A tryptophan on a loop of the eukaryotic Sm protein F marked the target site, beside strands bearing both hydrophobic and charged side chains. The binder was an 86-residue helical minibinder. All structures and binding outcomes here were predicted computationally, not measured.

Target sequence: MSGITPLNPKPFLQDLSGKQVIVKLKWGMEYKGTLKSVDDYMNFQLLNAEEWIDGNFKGTLGEILIRCNNVLYVRKTTSDDDEQQDDDMQD

Starting binder: NLFKLLYNYNGKMSAKDQVKQIKEIILAANKDSGAKLNKAKMYFRQDLIDIISDAEDGKLSDKEAEKKAKEKIKEFIKKAKELLAQ

Predicted starting complex, target first:
């Protein structure tokens, strides 16, 4: 499996798909939601997105698209492991 | 007041000084309490941040900054009027 290098240089971001993330923009804006996809133009699609500005909850936005050029960083929330439901077939 | 700033946007200045106006617009949008507009304001802020970034990187002439800002303001005002009429 010697590889063709992907044309998209963002495999870390693709590993976040389906997880709860926080997308931080410059200027204090944060968006929390489930990362649905990262497209070829590095745009982030979030589901059930919440808007937080300077630490204050501003409301829910539902499904939004965030352009990568606006993003300072993206991180997984610590609660993603708690939200994954293992198949608990033994119980 | 967000809409007062939008209607009074003055692009007849350097791109650097226009960035200061655009920053004021972003702050006013953050304070605006109109929940019907929250999603439209989110996209509008993204457009304004792009203009700020391009201007700070030296990628926009004064006229290019004016054109881009006025276009996005016009688009946002149109969308806001539609949402508030519902």
């Amino acid at each position: 499996m010697s590889g063709i290098t992907p044309l998209n240089p963002k495999p870390f971001l693709q590993d976040l798909s389906g997880k709860q993330v926080i997308v931080k923009l410059k200027w204090g804006m944060e968006y929390k939601g489930t990362l649905k996809s990262v497209d070829d133009y590095m745009n982030f699609q979030l589901l059930n997105a919440e808007e937080w500005i300077d630490g204050n909850f501003k409301g829910t936005l539902g499904e939004i698209l965030i352009r990568c050029n606006n993003v300072l960083y993206v991180r997984k929330t610590t609660s993603d492991d708690d939200e994954q439901q293992d198949d608990d077939m033994q119980d | 007041n967000l809409f007062k700033l939008l209607y009074n946007y003055n692009g007849k200045m350097s791109a650097k000084d226009q960035v200061k106006q655009i920053k004021e617009i972003i702050l006013a949008a953050n304070k605006d309490s109109g929940a019907k507009l929250n999603k439209a304001k989110m996209y509008f802020r993204q457009d304004l941040i792009d203009i700020i970034s391009d201007a700070e990187d030296g990628k926009l002439s004064d006229k290019e900054a004016e054109k881009k800002a006025k276009e996005k303001i016009k688009e946002f005002i149109k969308k806001a009027k539609e949402l508030l009429a519902q």

At the start, binder K23, I26 and I52 lay against target W27, while binder helix 3 ran along the strands. Each trial mutated the baseline, the best binder up to that point.

## Trial 1: positions 42, 47 and 80

M42->F, D47->A and A80->V were predicted to reduce affinity, leaving the baseline unchanged. F42 kept methionine's contacts with target Y31, L61 and I64 and added I66, but A47 gave up a salt bridge to target R67. Helix 2 also lost packing against target W27 and I53, while position 80 stayed outside the interface. The losses may have outweighed the ring's extra reach.

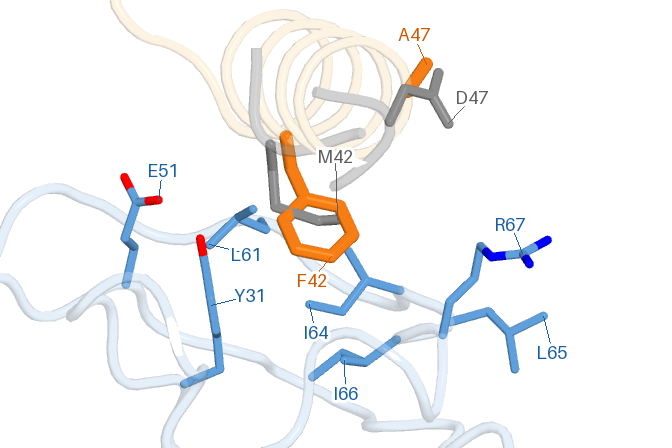
M42->F and D47->A near target Y31, I66 and R67, with old side chains gray, new ones orange and target residues blue. Only one of the repeated predictions is pictured each time, with dashes for its possible hydrogen bonds; the discussion ignores those that don't recur across predictions.

## Trial 2: positions 27, 42 and 49

Predicted binding after L27->E, M42->F and I49->L was on par with the baseline, which was retained. F42 extended to target L65 and I66, and position 49 traded target N70 for W27. Binder R45 slipped off target M29, and position 27 had no steady contact either way. Gains and losses perhaps cancelled.

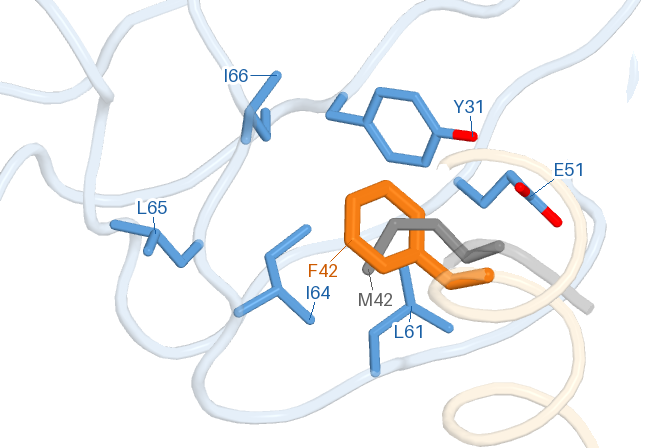
M42->F among target Y31, L61, I64, L65 and I66.

## Trial 3: positions 27 and 45

The L27->E, R45->K variant was modelled as a stronger binder and became the baseline. Like the arginine, K45 in helix 3 rested on target M29 and formed a salt bridge with target E51. Binder E27 had no steady partner. These contacts did not explain the gain, and neither mutation could be credited alone.

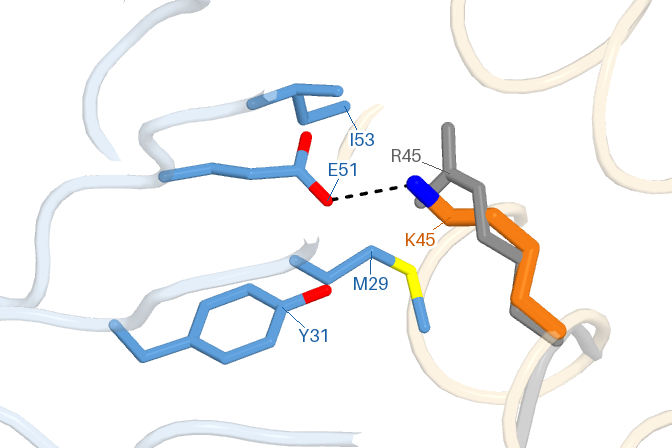
R45->K beside target M29 and E51.

## Trial 4: positions 45, 46 and 49

K45->N, Q46->R and I49->L gave a large predicted regression and were dropped. The binder could not be placed reliably, so its new contacts were unknown. Asparagine lacked the charge that had paired with target E51, and arginine may have been unable to reproduce Q46's hydrogen bonds to the target backbone at L65 and R67.

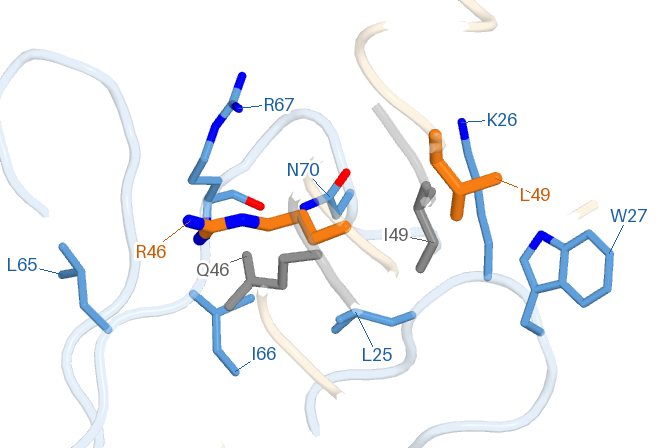
Q46->R and I49->L, laid onto the earlier design's pose, near target W27, L65 and R67.

## Trial 5: positions 30 and 42

N30->H with M42->F was predicted to lower affinity, so the baseline stood. In helix 2, H30 touched target M29 as well as I53 but lost the backbone hydrogen bond to target K58. F42 again broadened its packing, yet binder K23 and I52 left target W27, possibly offsetting any benefit.

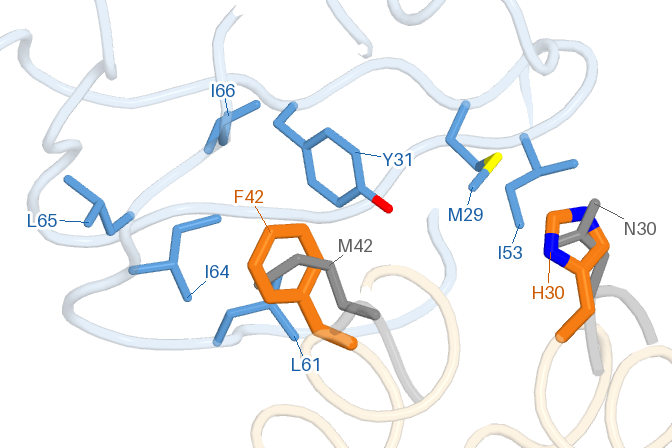
N30->H and M42->F with target M29, Y31, I53 and I64.

## Trial 6: position 49

Computed binding after I49->H matched the baseline, and the mutation was not kept. Histidine lay against target W27 as isoleucine had, although binder K23 and I52 lost contact with that ring. This helix 3 position seemed to tolerate a more polar, aromatic side chain.

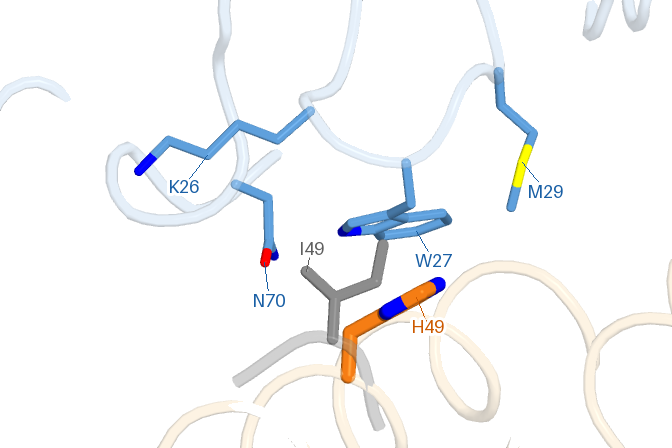
I49->H beside target K26, W27, M29 and N70.

## Trial 7: positions 30 and 39

The N30->E, K39->L variant was modelled as a far weaker binder and was set aside. K39 had hydrogen-bonded to the target backbone at L61 and E63 and leaned on I64. Leucine, with no side-chain donor, only grazed them. E30 kept target I53 but lost the bond to K58, so lost hydrogen bonding at either position could have been responsible.

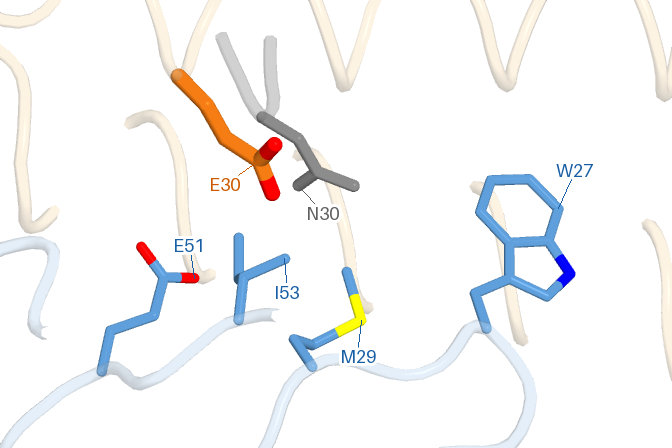
N30->E near target W27, M29, E51 and I53.

## Trial 8: position 45

K45->G registered as a large predicted setback and was discarded. No dependable bound arrangement emerged. Glycine removed both the aliphatic stem that had covered target M29 and the charge that had met target E51. As a lone mutation, it suggested that this side chain anchored the interface.

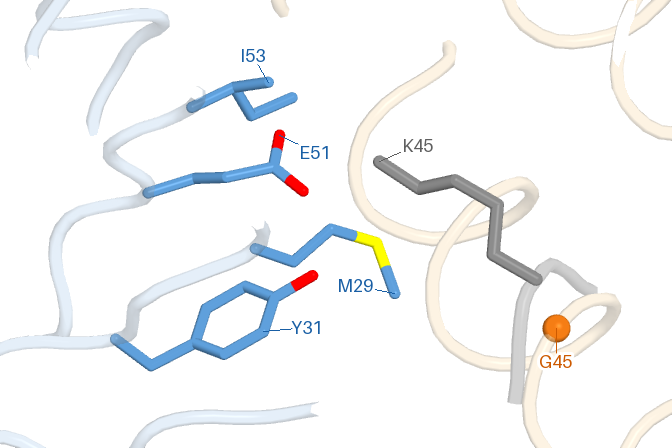
K45->G, laid onto the earlier design's pose, near target M29 and E51.

## Trial 9: positions 39 and 46

K39->R and Q46->Y were predicted to reduce affinity sharply and were not adopted. R39 touched target L61 without lysine's hydrogen bonds. Y46 only brushed the strands, where glutamine had bonded to target L65, R67 and N70, and binder Y43 lost its bond to target L65. Losing so much bonding to the target backbone probably mattered.

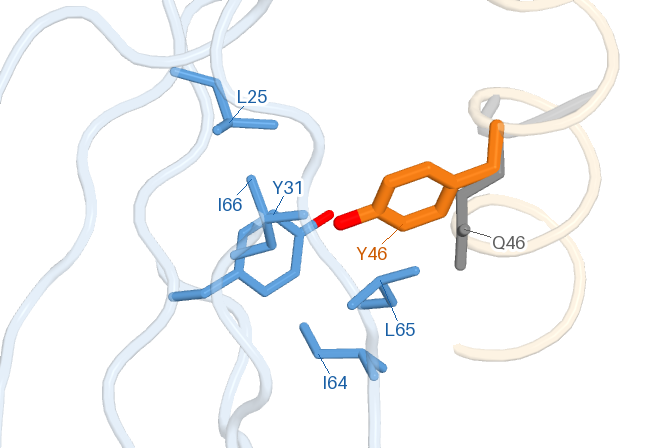
Q46->Y near target L25, Y31, L65 and I66, with the old binder laid onto the new pose.

## Trial 10: positions 46 and 52

Expected binding after Q46->W and I52->L was level with the baseline, which stayed. The binder shifted, and W46 exchanged glutamine's hydrogen bonds for packing against target L25, Y31 and I66 and a hydrogen bond to Y31. Position 52 still met target W27. The indole's broad face and NH donor may have compensated for the lost bonds.

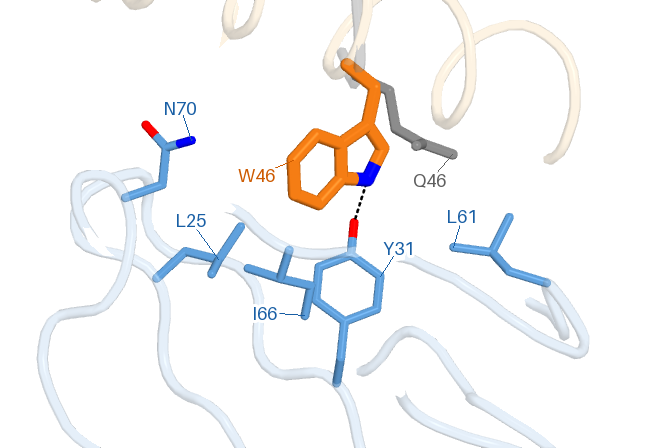
Q46->W near target L25, Y31 and I66, with the old binder laid onto the new pose.

## Trial 11: position 50

The D50->E variant was modelled as a stronger binder and was carried forward. Aspartate had formed a salt bridge with target R67 and a hydrogen bond to N69. Glutamate kept the bridge, rested against target N69 and bonded to N70. Its extra methylene presumably gave the acid better reach from helix 3 into this polar patch.

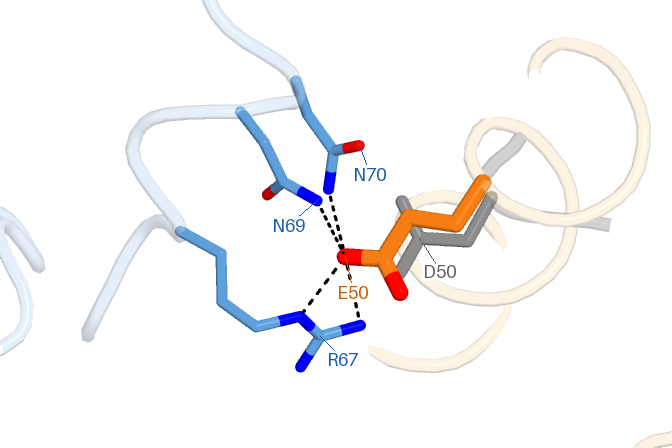
D50->E with target R67, N69 and N70.

## Trial 12: positions 31, 42 and 46

K31->S, M42->L and Q46->R produced a steep predicted decline and were dropped. R46 touched only target I64, forfeiting glutamine's hydrogen bonds. L42 swapped target I64 for E51, and S31 lost a faint contact with target K58. Binder Y43 and E50 also lost their links to target L65 and R67, respectively, suggesting disruption along helix 3.

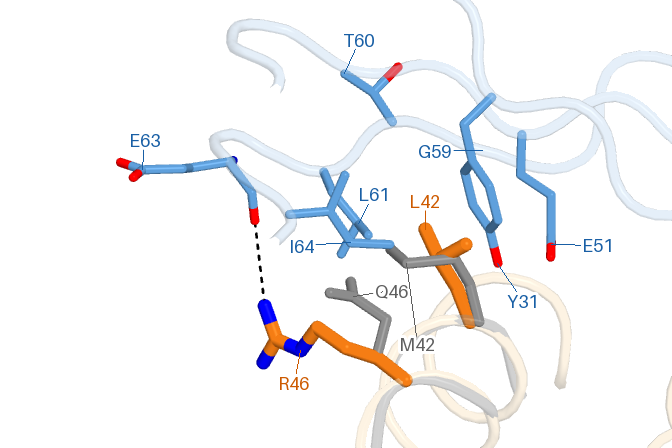
Q46->R and M42->L near target Y31, E51, L61 and I64, with the old binder laid onto the new pose.

## Trial 13: positions 45, 47 and 49

K45->Q, D47->G and I49->F were predicted to weaken affinity greatly, and the baseline held. Q45 scarcely reached target M29 and E51, G47 lost target R67, and F49 kept target W27 while trading K26 and N70 for M29. The missing salt bridges were a plausible cause, though glycine may also have loosened the helix.

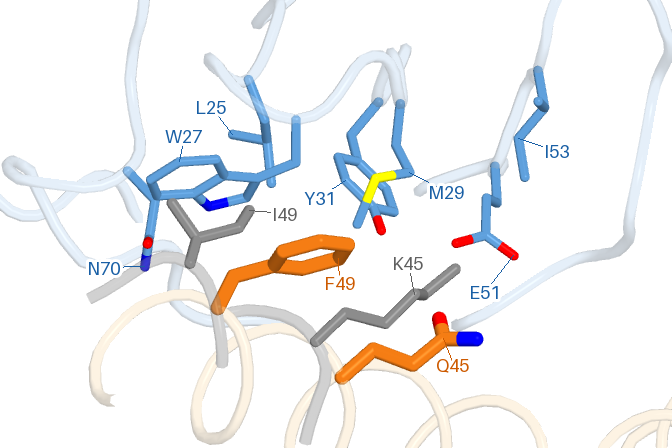
I49->F and K45->Q near target W27, M29 and E51.

## Trial 14: positions 30 and 45

Predicted binding after N30->Y and K45->F was far worse than the baseline's, and neither was kept. Neither ring found a steady partner, whereas N30 had engaged target W27, I53 and K58, and K45 target M29 and E51. Binder E27 now sat near target E51, where the like charges probably repelled.

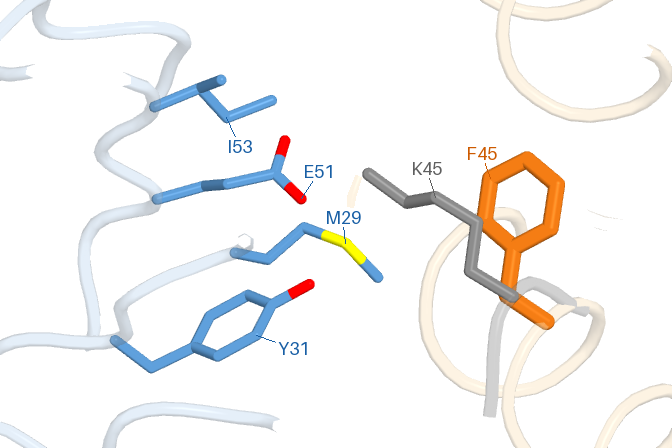
K45->F with target M29, Y31, E51 and I53.

## Trial 15: positions 31, 46 and 49

The K31->Q, Q46->D, I49->L variant was computed to bind much more weakly and was discarded. With no trustworthy placement, its contacts could not be read. K31 had only skimmed target K58, and L49 had appeared in a neutral trial. Suspicion therefore fell on D46, which was shorter than glutamine and could not donate side-chain hydrogen bonds to the target backbone.

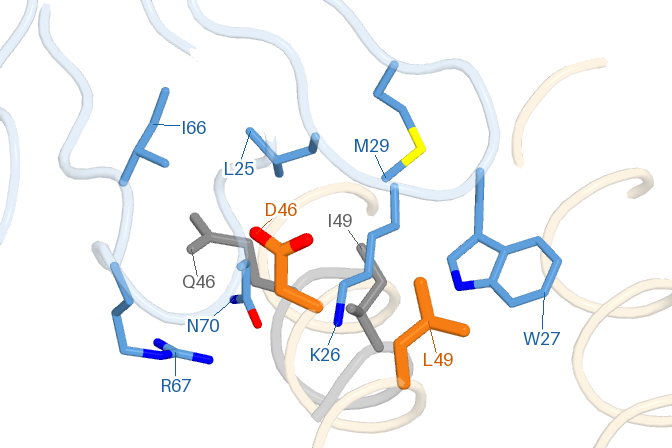
Q46->D and I49->L, laid onto the earlier design's pose, near target W27, R67 and N70.

## Trial 16: positions 26, 41 and 42

I26->M, K41->R and M42->F yielded a predicted improvement, and all entered the baseline. Position 26 stayed on target W27, and position 41 remained without a steady contact. F42 added target L65 and I66, and binder N38 bonded to the target backbone at T60, though binder Y43 lost its packing on L65. Earlier F42 combinations had been neutral or worse, so any benefit from the ring apparently depended on the accompanying mutations.

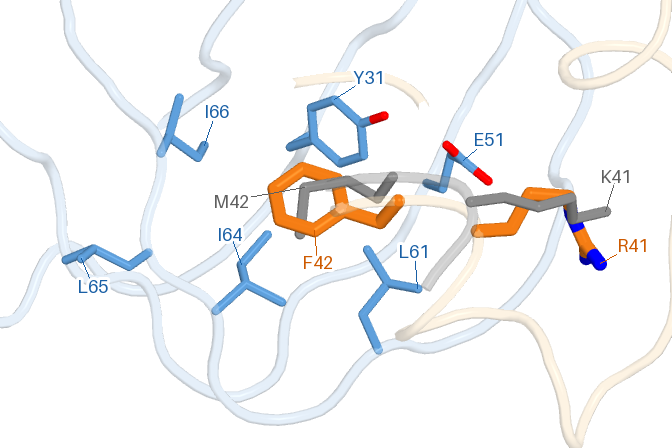
M42->F and K41->R with target Y31, L61, I64, L65 and I66.

## Trial 17: positions 32 and 45

D32->E with K45->Q was predicted to cut affinity severely, leaving the baseline in place. Q45 hydrogen-bonded to target Y31 and E51 instead of forming a salt bridge and covering M29. In a binder loop, E32 lost a marginal contact with target K58, while helix 2 rearranged its contacts around target W27. Neutral hydrogen bonds seemed a poor substitute for the charge pair, although the mutations were not separated.

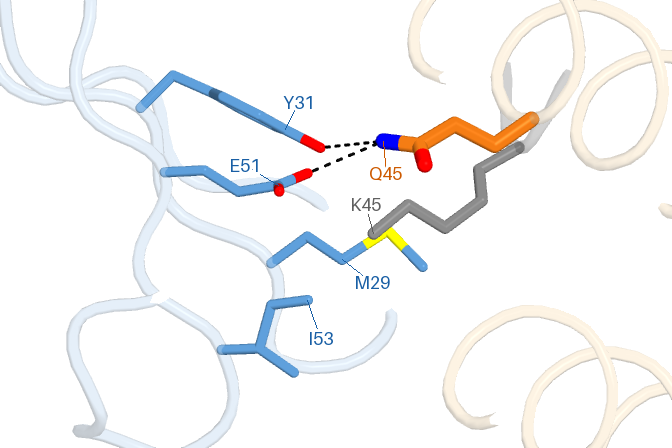
K45->Q beside target M29, Y31 and E51.

## The resulting design

The best design came from trial 16 and was predicted to bind far better than the start, with a confidently modelled interface. It carried I26->M, L27->E, K41->R, M42->F, R45->K and D50->E.

Final binder: NLFKLLYNYNGKMSAKDQVKQIKEIMEAANKDSGAKLNKARFYFKQDLIEIISDAEDGKLSDKEAEKKAKEKIKEFIKKAKELLAQ

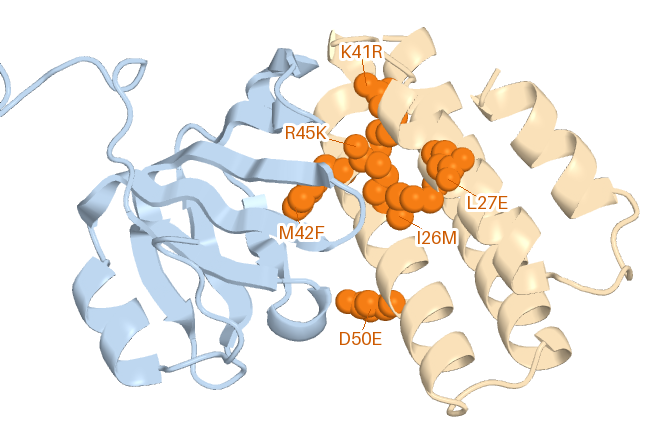
The final complex, with the target pale blue, the binder pale orange and side chains that differ from the start as orange spheres.

The predictions favored polar anchors along binder helix 3: a long, positive side chain at 45 for target M29 and E51, lysine at 39 and glutamine at 46 for the target backbone, and glutamate at 50 for target R67 and N70. Only the gain at 50 was isolated. Around these anchors, they favored hydrophobic packing, with methionine or, in some combinations, phenylalanine at 42 against target Y31, L61 and I64. Binder positions 23, 26, 27, 49 and 52 surrounded target W27, and binder N30 bonded to its backbone.

The predictions disfavored every variant lacking a positive charge at 45, as well as the combinations that replaced binder N30, K39 or D47. They also argued against arginine, tyrosine or aspartate at 46, where only a variant carrying tryptophan broke even, and did so in a shifted pose.